Side-chain swaps in a minibinder against a DNA alkylation repair protein

The target is a DNA alkylation repair protein, or possibly one domain of it, with the sequence: MGFIADLEKAYTANANAEYAVAMANYMKGHFSFYGMKTDVRRSLYKQALEANKQEVKDNARELARALYAKTERDYHYSGIEILMKELKKKFRPEDIGLIEHLIVTHSWWDSVDTIAKYLLGGYLQQFPQETEKVIERFSNSGNMWLNRSAIIFQLGYKKETDENLLFSECLKHKQSKEFFIQKAIGWALREYAKVNPHAVKTFVENAGLKPLSTREALKNI

The starting design is a minibinder of 86 residues: MDKELKEMVDKVEKIVPDLEARMSAYQAALKATGGNEDKAQKIVADVMLFFLDDDGLADKDEKKELSLLLQMVKVASEEVKKQEAQ

The two are predicted to dock like this:
């Protein structure tokens, strides 16, 4: 029995309708869920992974695409998790196409934020010479989720954050009326403030950000 | 506006999309549990944990979970009181 078949059997057997409807409503009806709590889903995912190690290792990208094509959001998370595990420090140059596909497919903050932080962020840590080209393209896209990804991909970089790039992306999008862009700006700056609070404070004082972005950026300073 | 209500309004303004989602999730859980408020509140707290646990470290997020749950309960209680007073 293959990995996806094992996963589907396990997820179906552990569904909880009361949790499923609450999760779906929390996501504004954009997605359906089996209703598994995180620890349950990840435990079942790990069991299926252990039973199918070689298949997953050999077919990570294809399996992730197949999971991302399914209806239930639980599978979308599982597809992202396969890539986070199997592609870490093993990205190929062409993986940017897969990463972009995941960002623009079934898009909502729960998937996009994880993909941007761990897959886009990890890819650009492995191929830093690609950062300018990729981020310019994502930032200039008409797709808000690509724009958000260009703002937040450095969330996990800590002291390795490219401050000039972070600030320039925040300035580029500072006039956006989109809540998710205003929030992304504030969040990325708040996270970087853990490393360089004085640079963030000075930037925000002079940047003319919208009120939401400013409040979020300075929340812990 | 009294001080407690003003503080709640300020919190709502800071988390507006999350507030709407939490209230929708609570109403769905309340309906699914046949009006059982204690169970509905637990379900929503678990759902909030599900979507707030980005790195999987429970101890790291426990204070966030409790704070967000308390905000959710307060906002939901005030909204129900307003609707019942109508």
């Amino acid at each position: 029995m293959g990995f996806i078949a094992d996963l589907e059997k396990a997820y179906t057997a552990n569904a909880n309708a009361e949790y499923a409807v609450a999760m779906a409503n929390y996501m504004k009806g954009h997605f359906s869920f089996y209703g598994m709590k995180t620890d349950v889903r990840r435990s079942l995912y790990k069991q299926a992974l252990e039973a199918n190690k070689q298949e997953v290792k050999d077919n990570a990208r294809e399996l992730a695409r197949a999971l991302y094509a399914k209806t239930e959001r639980d599978y979308h998370y599982s597809g992202i998790e396969i890539l986070m595990k199997e592609l870490k420090k093993k990205f190929r140059p062409e993986d940017i196409g897969l990463i972009e596909h995941l960002i623009v497919t079934h898009s909502w903050w729960d998937s996009v934020d994880t993909i941007a932080k761990y897959l886009l962020g990890g890819y650009l840590q492995q191929f830093p010479q690609e950062t300018e080209k990729v981020i310019e393209r994502f930032s200039n896209s008409g797709n808000m989720w690509l724009n958000r990804s260009a703002i937040i991909f450095q969330l996990g970089y800590k002291k390795e954050t490219d401050e000039n790039l972070l600030f320039s992306e925040c300035l580029k999008h500072k006039q956006s009326k989109e809540f998710f862009i205003q929030k992304a700006i504030g969040w990325a700056l708040r996270e970087y403030a853990k490393v360089n609070p004085h640079a963030v404070k000075t930037f925000v004082e002079n940047a003319g950000l919208k009120p939401l972005s400013t409040r979020e950026a300075l929340k812990n300073i | 506006m009294d001080k407690e209500l003003k503080e709640m309004v300020d919190k709502v303004e800071k988390i507006v999309p999350d507030l709407e989602a939490r209230m929708s999730a609570y109403q769905a859980a309340l309906k699914a549990t046949g009006g059982n408020e204690d169970k509905a509140q637990k379900i929503v707290a678990d759902v909030m944990l599900f979507f707030l646990d980005d790195d999987g470290l429970a101890d790291k997020d426990e204070k966030k979970e409790l704070s967000l749950l308390l905000q959710m309960v307060k906002v939901a209680s005030e909204e129900v009181k307003k609707q019942e007073a109508q």

The binder initially meets the target mainly through its second and third helices. These lie against a helical stretch of the target running from Glu18 to Met27, and reach its Phe33, Lys37, Thr38, Tyr77 and Trp109. All structures and binding effects described here, however plausible, are computed predictions and have not been measured. Each candidate carries one or more swaps in the binder and is compared with the baseline, the best design up to that point.

Ala25Leu is predicted to impair binding severely. Ala25, on binder helix 2, rests its methyl group against the target's Ala22 and Tyr26, and with leucine there the binder cannot be placed reliably. The helices probably approach too closely at this point to admit a larger side chain. The starting design remains the baseline.

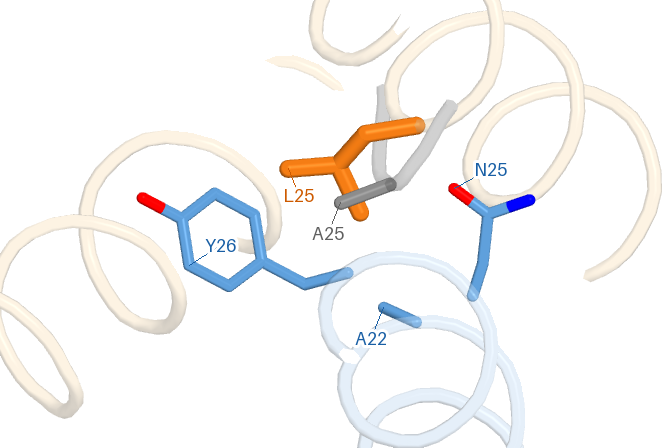
Ala25Leu, with the old side chain in gray, the new one in orange, and target residues Ala22, Asn25 and Tyr26 in blue. Dashes in these pictures mark polar contacts in a single prediction; some don't hold up in repeat predictions, and the text doesn't count them.

With Met48Leu, predicted binding is essentially unchanged. Both side chains reach from binder helix 3 to the target's Tyr26, which suggests that either nonpolar group can cover this part of the ring. The swap is not kept.

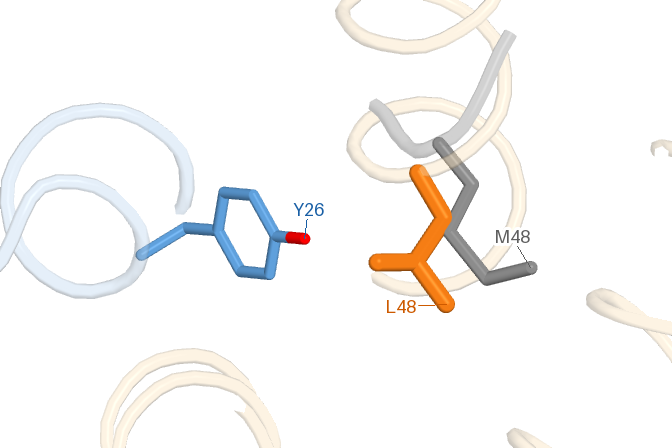
Met48Leu beside the target's Tyr26.

A candidate combining Asp18Asn, Ile43Trp and Phe50Tyr underperforms in silico by a wide margin. In the baseline, binder Asp18 has no stable partner, Ile43 lies against the target's Glu18 and Tyr19, and Phe50 sits among the target's Met23, Lys37, Thr38 and Tyr77. The candidate has no dependable bound arrangement. A bulky indole or an added hydroxyl could crowd helix 3, but the effects cannot be separated.

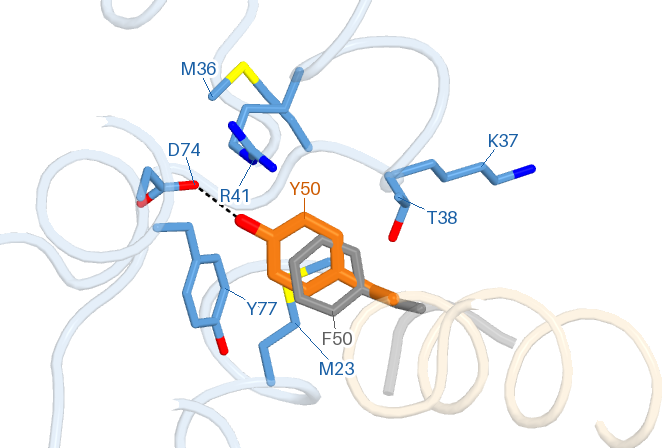
Phe50Tyr among target residues including Met23, Lys37, Thr38 and Tyr77.

Together, Glu20Asp, Ala25Val and Phe51Met are predicted to diminish binding greatly. Binder Glu20 makes no lasting contact in the baseline, whereas Ala25 fits against the target's Ala22 and Tyr26, and Phe51 fills a pocket lined by the target's Met23, Tyr26, Met27, Phe33 and Trp109. No trustworthy complex emerges. Valine may be too wide and methionine a poor substitute for a flat ring, though neither is tested alone.

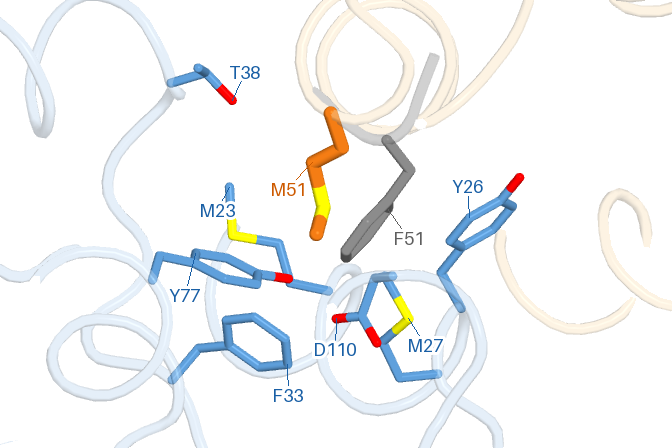
Phe51Met with nearby target residues, including Met23, Tyr26, Met27 and Phe33.

Predicted binding is also sharply reduced by Ala32Gln, Val47Ala and Phe51Gly. Binder Ala32 originally touches the target's Glu18, and Val47 covers the target's Ala22, Met23 and Tyr26, next to the pocket that holds Phe51. Truncating both helix 3 residues plausibly hollows out the nonpolar centre of the interface, although the candidate's placement is too uncertain to show this.

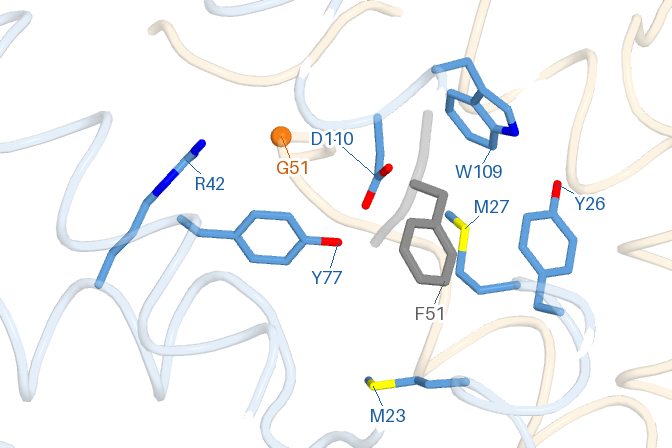
Phe51Gly laid onto the earlier design's pose, with target residues including Met23, Tyr26, Met27 and Trp109.

Ala25Gly underperforms the baseline in silico. It removes the methyl group that meets the target's Ala22 and Tyr26, and the binder's position becomes ill defined. Glycine probably leaves a gap and loosens the helix. The penalty is smaller than for leucine, but the pair of results suggests a space suited to alanine.

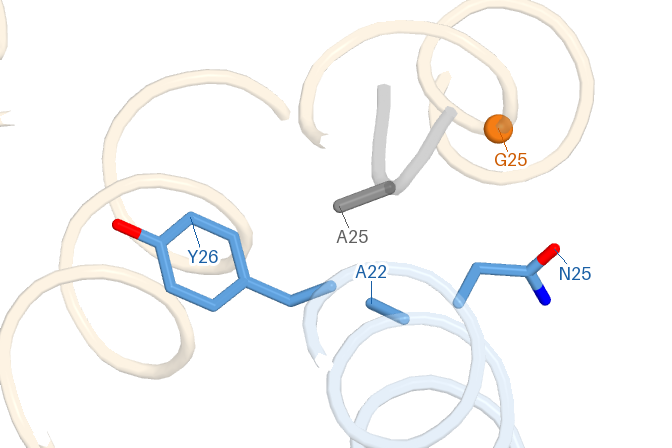
Ala25Gly laid onto the earlier design's pose, facing the target's Ala22, Asn25 and Tyr26.

Ala21Leu is predicted to impair binding heavily. Binder Ala21 lies one helical turn from Ala25 and touches the same target residue, Tyr26. Leucine yields no convincing docked structure, so this face of helix 2 seems to need small side chains to approach the ring.

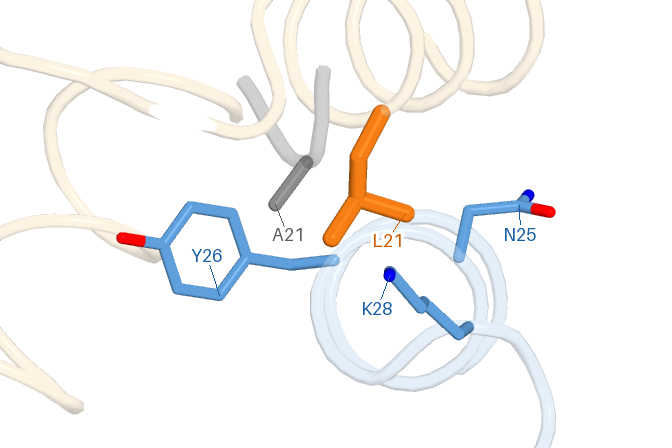
Ala21Leu near the target's Asn25, Tyr26 and Lys28.

For the candidate carrying Asp18Trp, Ala28Ile and Gly56Gln, predicted binding is much reduced. Of the original binder residues, only Ala28 has steady partners, the target's Val21 and Asn25, and the new contacts cannot be assigned with confidence. Isoleucine may overfill that spot, but an exposed tryptophan or the loss of a flexible loop glycine could also contribute.

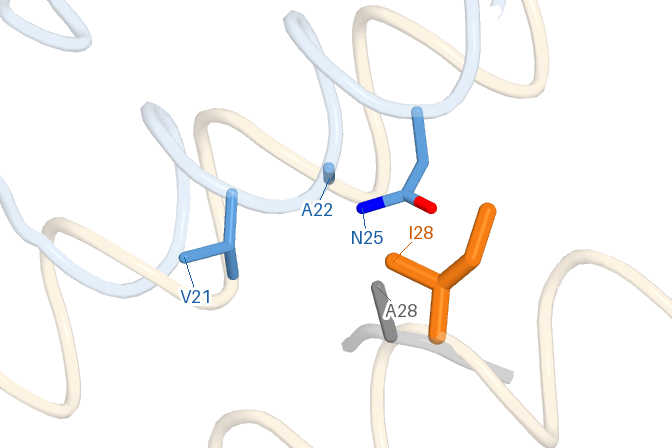
Ala28Ile laid onto the earlier design's pose, with the target's Val21, Ala22 and Asn25.

Asp55Met leaves predicted binding about the same. The aspartate, at the end of binder helix 3, has no consistent contact, while methionine reaches the target's Tyr77, Ile80 and Thr114. The binder shifts, its Arg22 hydrogen bonds to target Tyr26, and its Asp54 meets target Thr38 and forms a backbone hydrogen bond with target Arg42. These added contacts do not explain the neutral result, and the starting design is still the baseline.

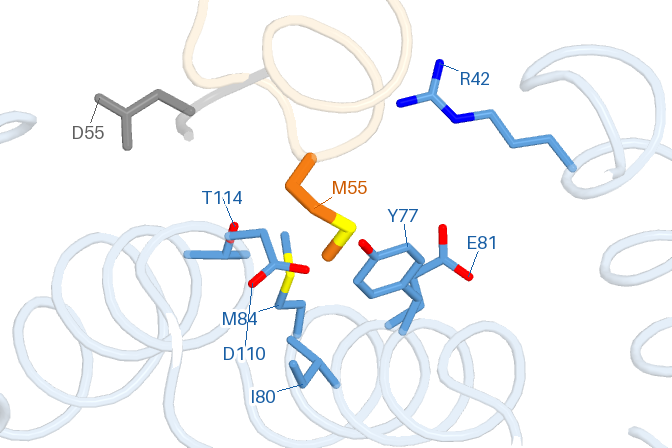
Asp55Met, with the old binder laid onto the new pose, near target residues including Tyr77, Ile80 and Thr114.

Asp54Ile is predicted to boost binding strongly. Asp54, on binder helix 3, only grazes the target's Lys117 and Tyr118, whereas isoleucine settles against the target's Tyr77. A nonpolar group on an aromatic ring is probably more useful here than a poorly paired carboxylate, which is costly to remove from water. The gain comes although binder Arg22 loses contact with target Tyr26, and binder Ile43 with target Glu18. This candidate becomes the baseline.

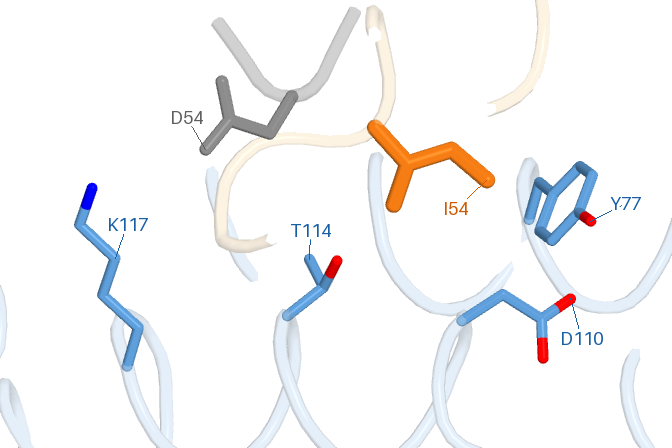
Asp54Ile with the target's Tyr77, Asp110, Thr114 and Lys117.

Against this new baseline, Phe51Leu markedly underperforms in silico. Leucine still touches the target's Tyr26, Met27 and Trp109, but no longer reaches its Met23 or Phe33. Binder Arg22 regains target Tyr26, yet binder Val47 and Phe50 part from target Ala22 and Lys37 respectively, and a salt bridge from binder Glu20 to target Lys28 is lost. This single swap suggests that the pocket needs the size and shape of a ring as well as a nonpolar surface.

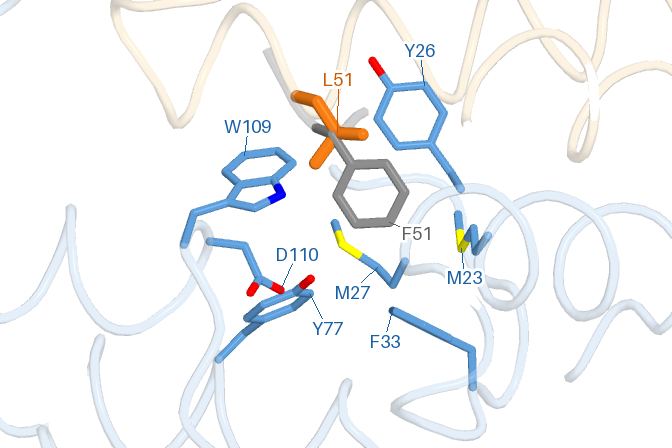
Phe51Leu amid target residues including Met23, Tyr26, Met27, Phe33 and Trp109.

With Asp10Trp, Gln27Arg and Phe50Ser, predicted binding is greatly improved. Where Asp10 on binder helix 1 had no stable partner, tryptophan lies against the target's Arg190 and Lys219 and hydrogen bonds to its Glu216. Neither glutamine nor arginine at binder position 27 engages the target steadily. Ser50 trades the phenylalanine's packing against target Met23, Lys37, Thr38 and Tyr77 for hydrogen bonds with Thr38, involving the backbone of each partner.

The binder also moves, bringing its Lys14, Ile15 and Ile43 against the target's Trp187, Trp109 and Glu18 respectively, and taking its Lys42 away from the like charge of target Lys37. A broader interface is a likely reason for the gain, but no single swap can be credited. All three are carried forward.

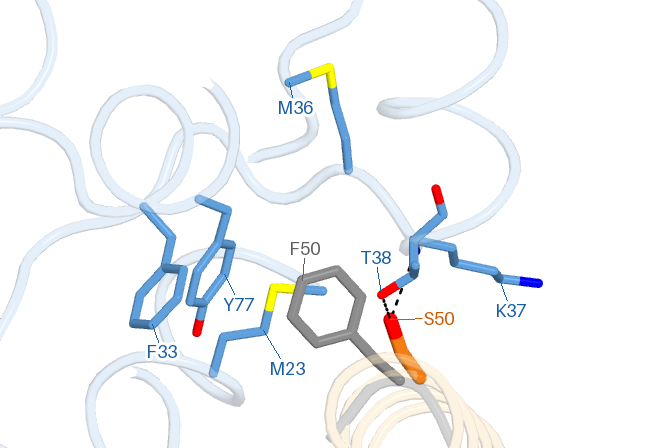
Phe50Ser beside target residues including Met23, Lys37, Thr38 and Tyr77.

Ala21Lys is predicted to diminish binding steeply. The alanine's contact with target Tyr26 gives way to one with target Lys28, itself positively charged, and the binder is displaced. Its Trp10 exchanges the target's Arg190 and Lys219 for Arg215, its Lys14 leaves target Trp187, and its Lys42 again nears target Lys37. Since uncharged leucine also fares poorly here, size is the simpler explanation, and alanine stays.

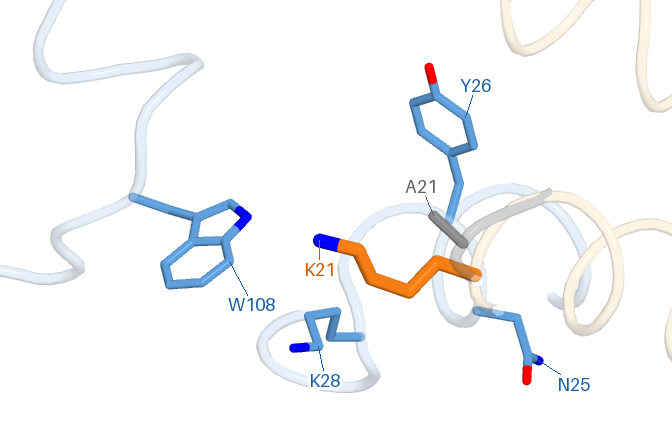
Ala21Lys with the target's Asn25, Tyr26, Lys28 and Trp108.

Asp53Lys outperforms the baseline in silico. The aspartate on binder helix 3 touches the target's Thr38 and forms a salt bridge with its Arg42. Lysine keeps the Thr38 contact, pairs instead with the target's Asp39, and holds Arg42 through a backbone hydrogen bond. Its long chain may simply fit this patch of mixed charge better. That apparently outweighs a lost contact between binder Ile54 and target Thr38, and the approach of binder Lys42 and Glu62 to like charges on target Lys37 and Asp39. The swap joins the baseline.

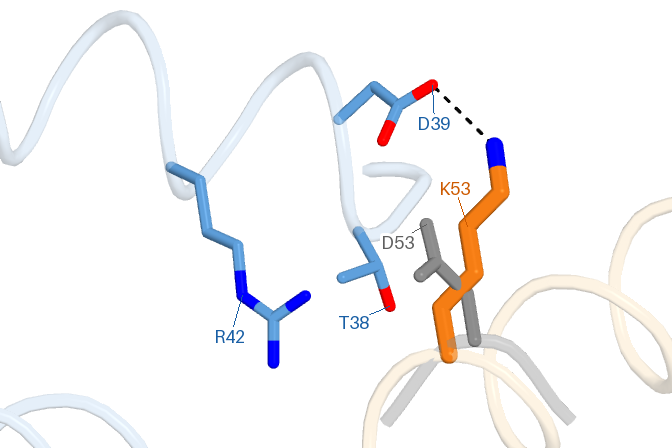
Asp53Lys alongside the target's Thr38, Asp39 and Arg42.

Predicted binding is effectively unchanged by Ile15Val. In the binder loop after helix 1, isoleucine touches the target's Trp109 and Phe180. The shorter valine keeps only Trp109, while binder Ile54 recovers its contact with target Thr38. The reach to Phe180 seems dispensable, but with no advantage to valine, isoleucine is retained.

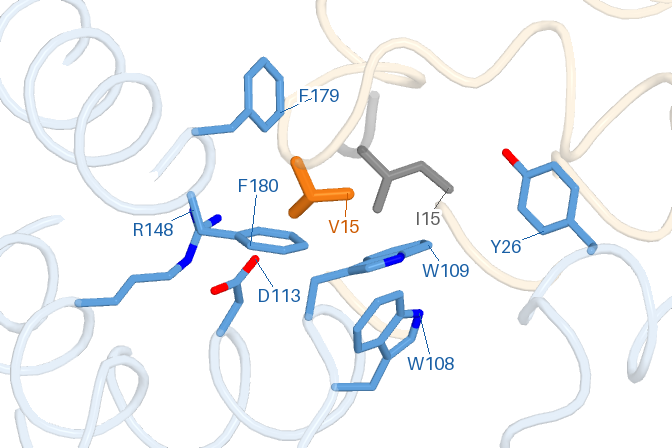
Ile15Val near target residues including Trp109, Phe179 and Phe180.

The combination of Glu13Ile, Ala25Pro and Phe51Arg is predicted to impair binding drastically. Binder Glu13, although close to the negative charge of target Glu216, forms a salt bridge and a backbone hydrogen bond with target Lys183, which isoleucine scarcely reaches. Pro25 keeps the target's Ala22 and Tyr26 and adds its Asn25, but proline tends to distort helices. Arg51 loses the target's Met23 and Phe33 and brings a charge into a largely nonpolar pocket, despite meeting target Asp110 and hydrogen bonding to target Tyr77. Binder Trp10 also loses its hydrogen bond to target Glu216, and binder Val16 and Ala21 separate from target Phe179 and Tyr26. Any of the swaps could be responsible, and none is kept.

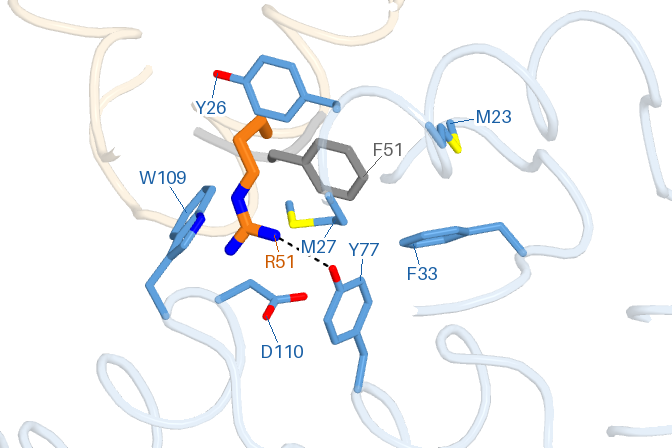
Phe51Arg among target residues including Tyr26, Met27, Tyr77, Trp109 and Asp110.

The best design overall carries Asp10Trp, Gln27Arg, Phe50Ser, Asp53Lys and Asp54Ile, and it far outperforms the starting design in silico, with a confidently modelled interface. Its sequence is: MDKELKEMVWKVEKIVPDLEARMSAYRAALKATGGNEDKAQKIVADVMLSFLKIDGLADKDEKKELSLLLQMVKVASEEVKKQEAQ

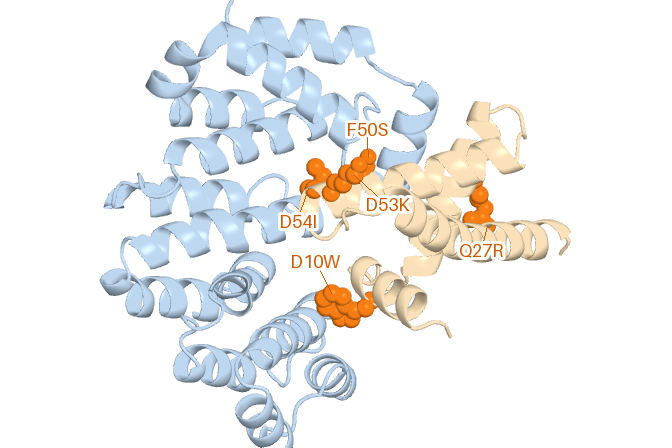
The whole final complex, with the target in pale blue, the binder in pale orange, and side chains that differ from the start as orange spheres.

For this target, the predictions favor a close nonpolar fit around its Tyr26. Binder helix 2 is best served by alanine at positions 21 and 25, and perhaps 28. Helix 3 needs phenylalanine at position 51 to reach the target's Met23 and Phe33, supported by Val47 and by either methionine or leucine at 48. Further along that helix, the predictions favor isoleucine at 54 against target Tyr77 and lysine at 53 beside target Asp39. They also favor tryptophan at binder position 10, lying in the final model against the target's Trp187, Arg190 and Glu216, with serine at 50 bonding to target Thr38, although these are supported only as a set with binder Arg27. The binder loop from Glu13 to Val16 adds contacts with the target's Lys183, Asp113, Trp109 and Phe179, and accepts isoleucine or valine at 15. The changes to avoid are larger side chains at binder positions 21 and 25, glycine at 25, and replacement of the ring at 51 with a smaller or, probably, a charged side chain.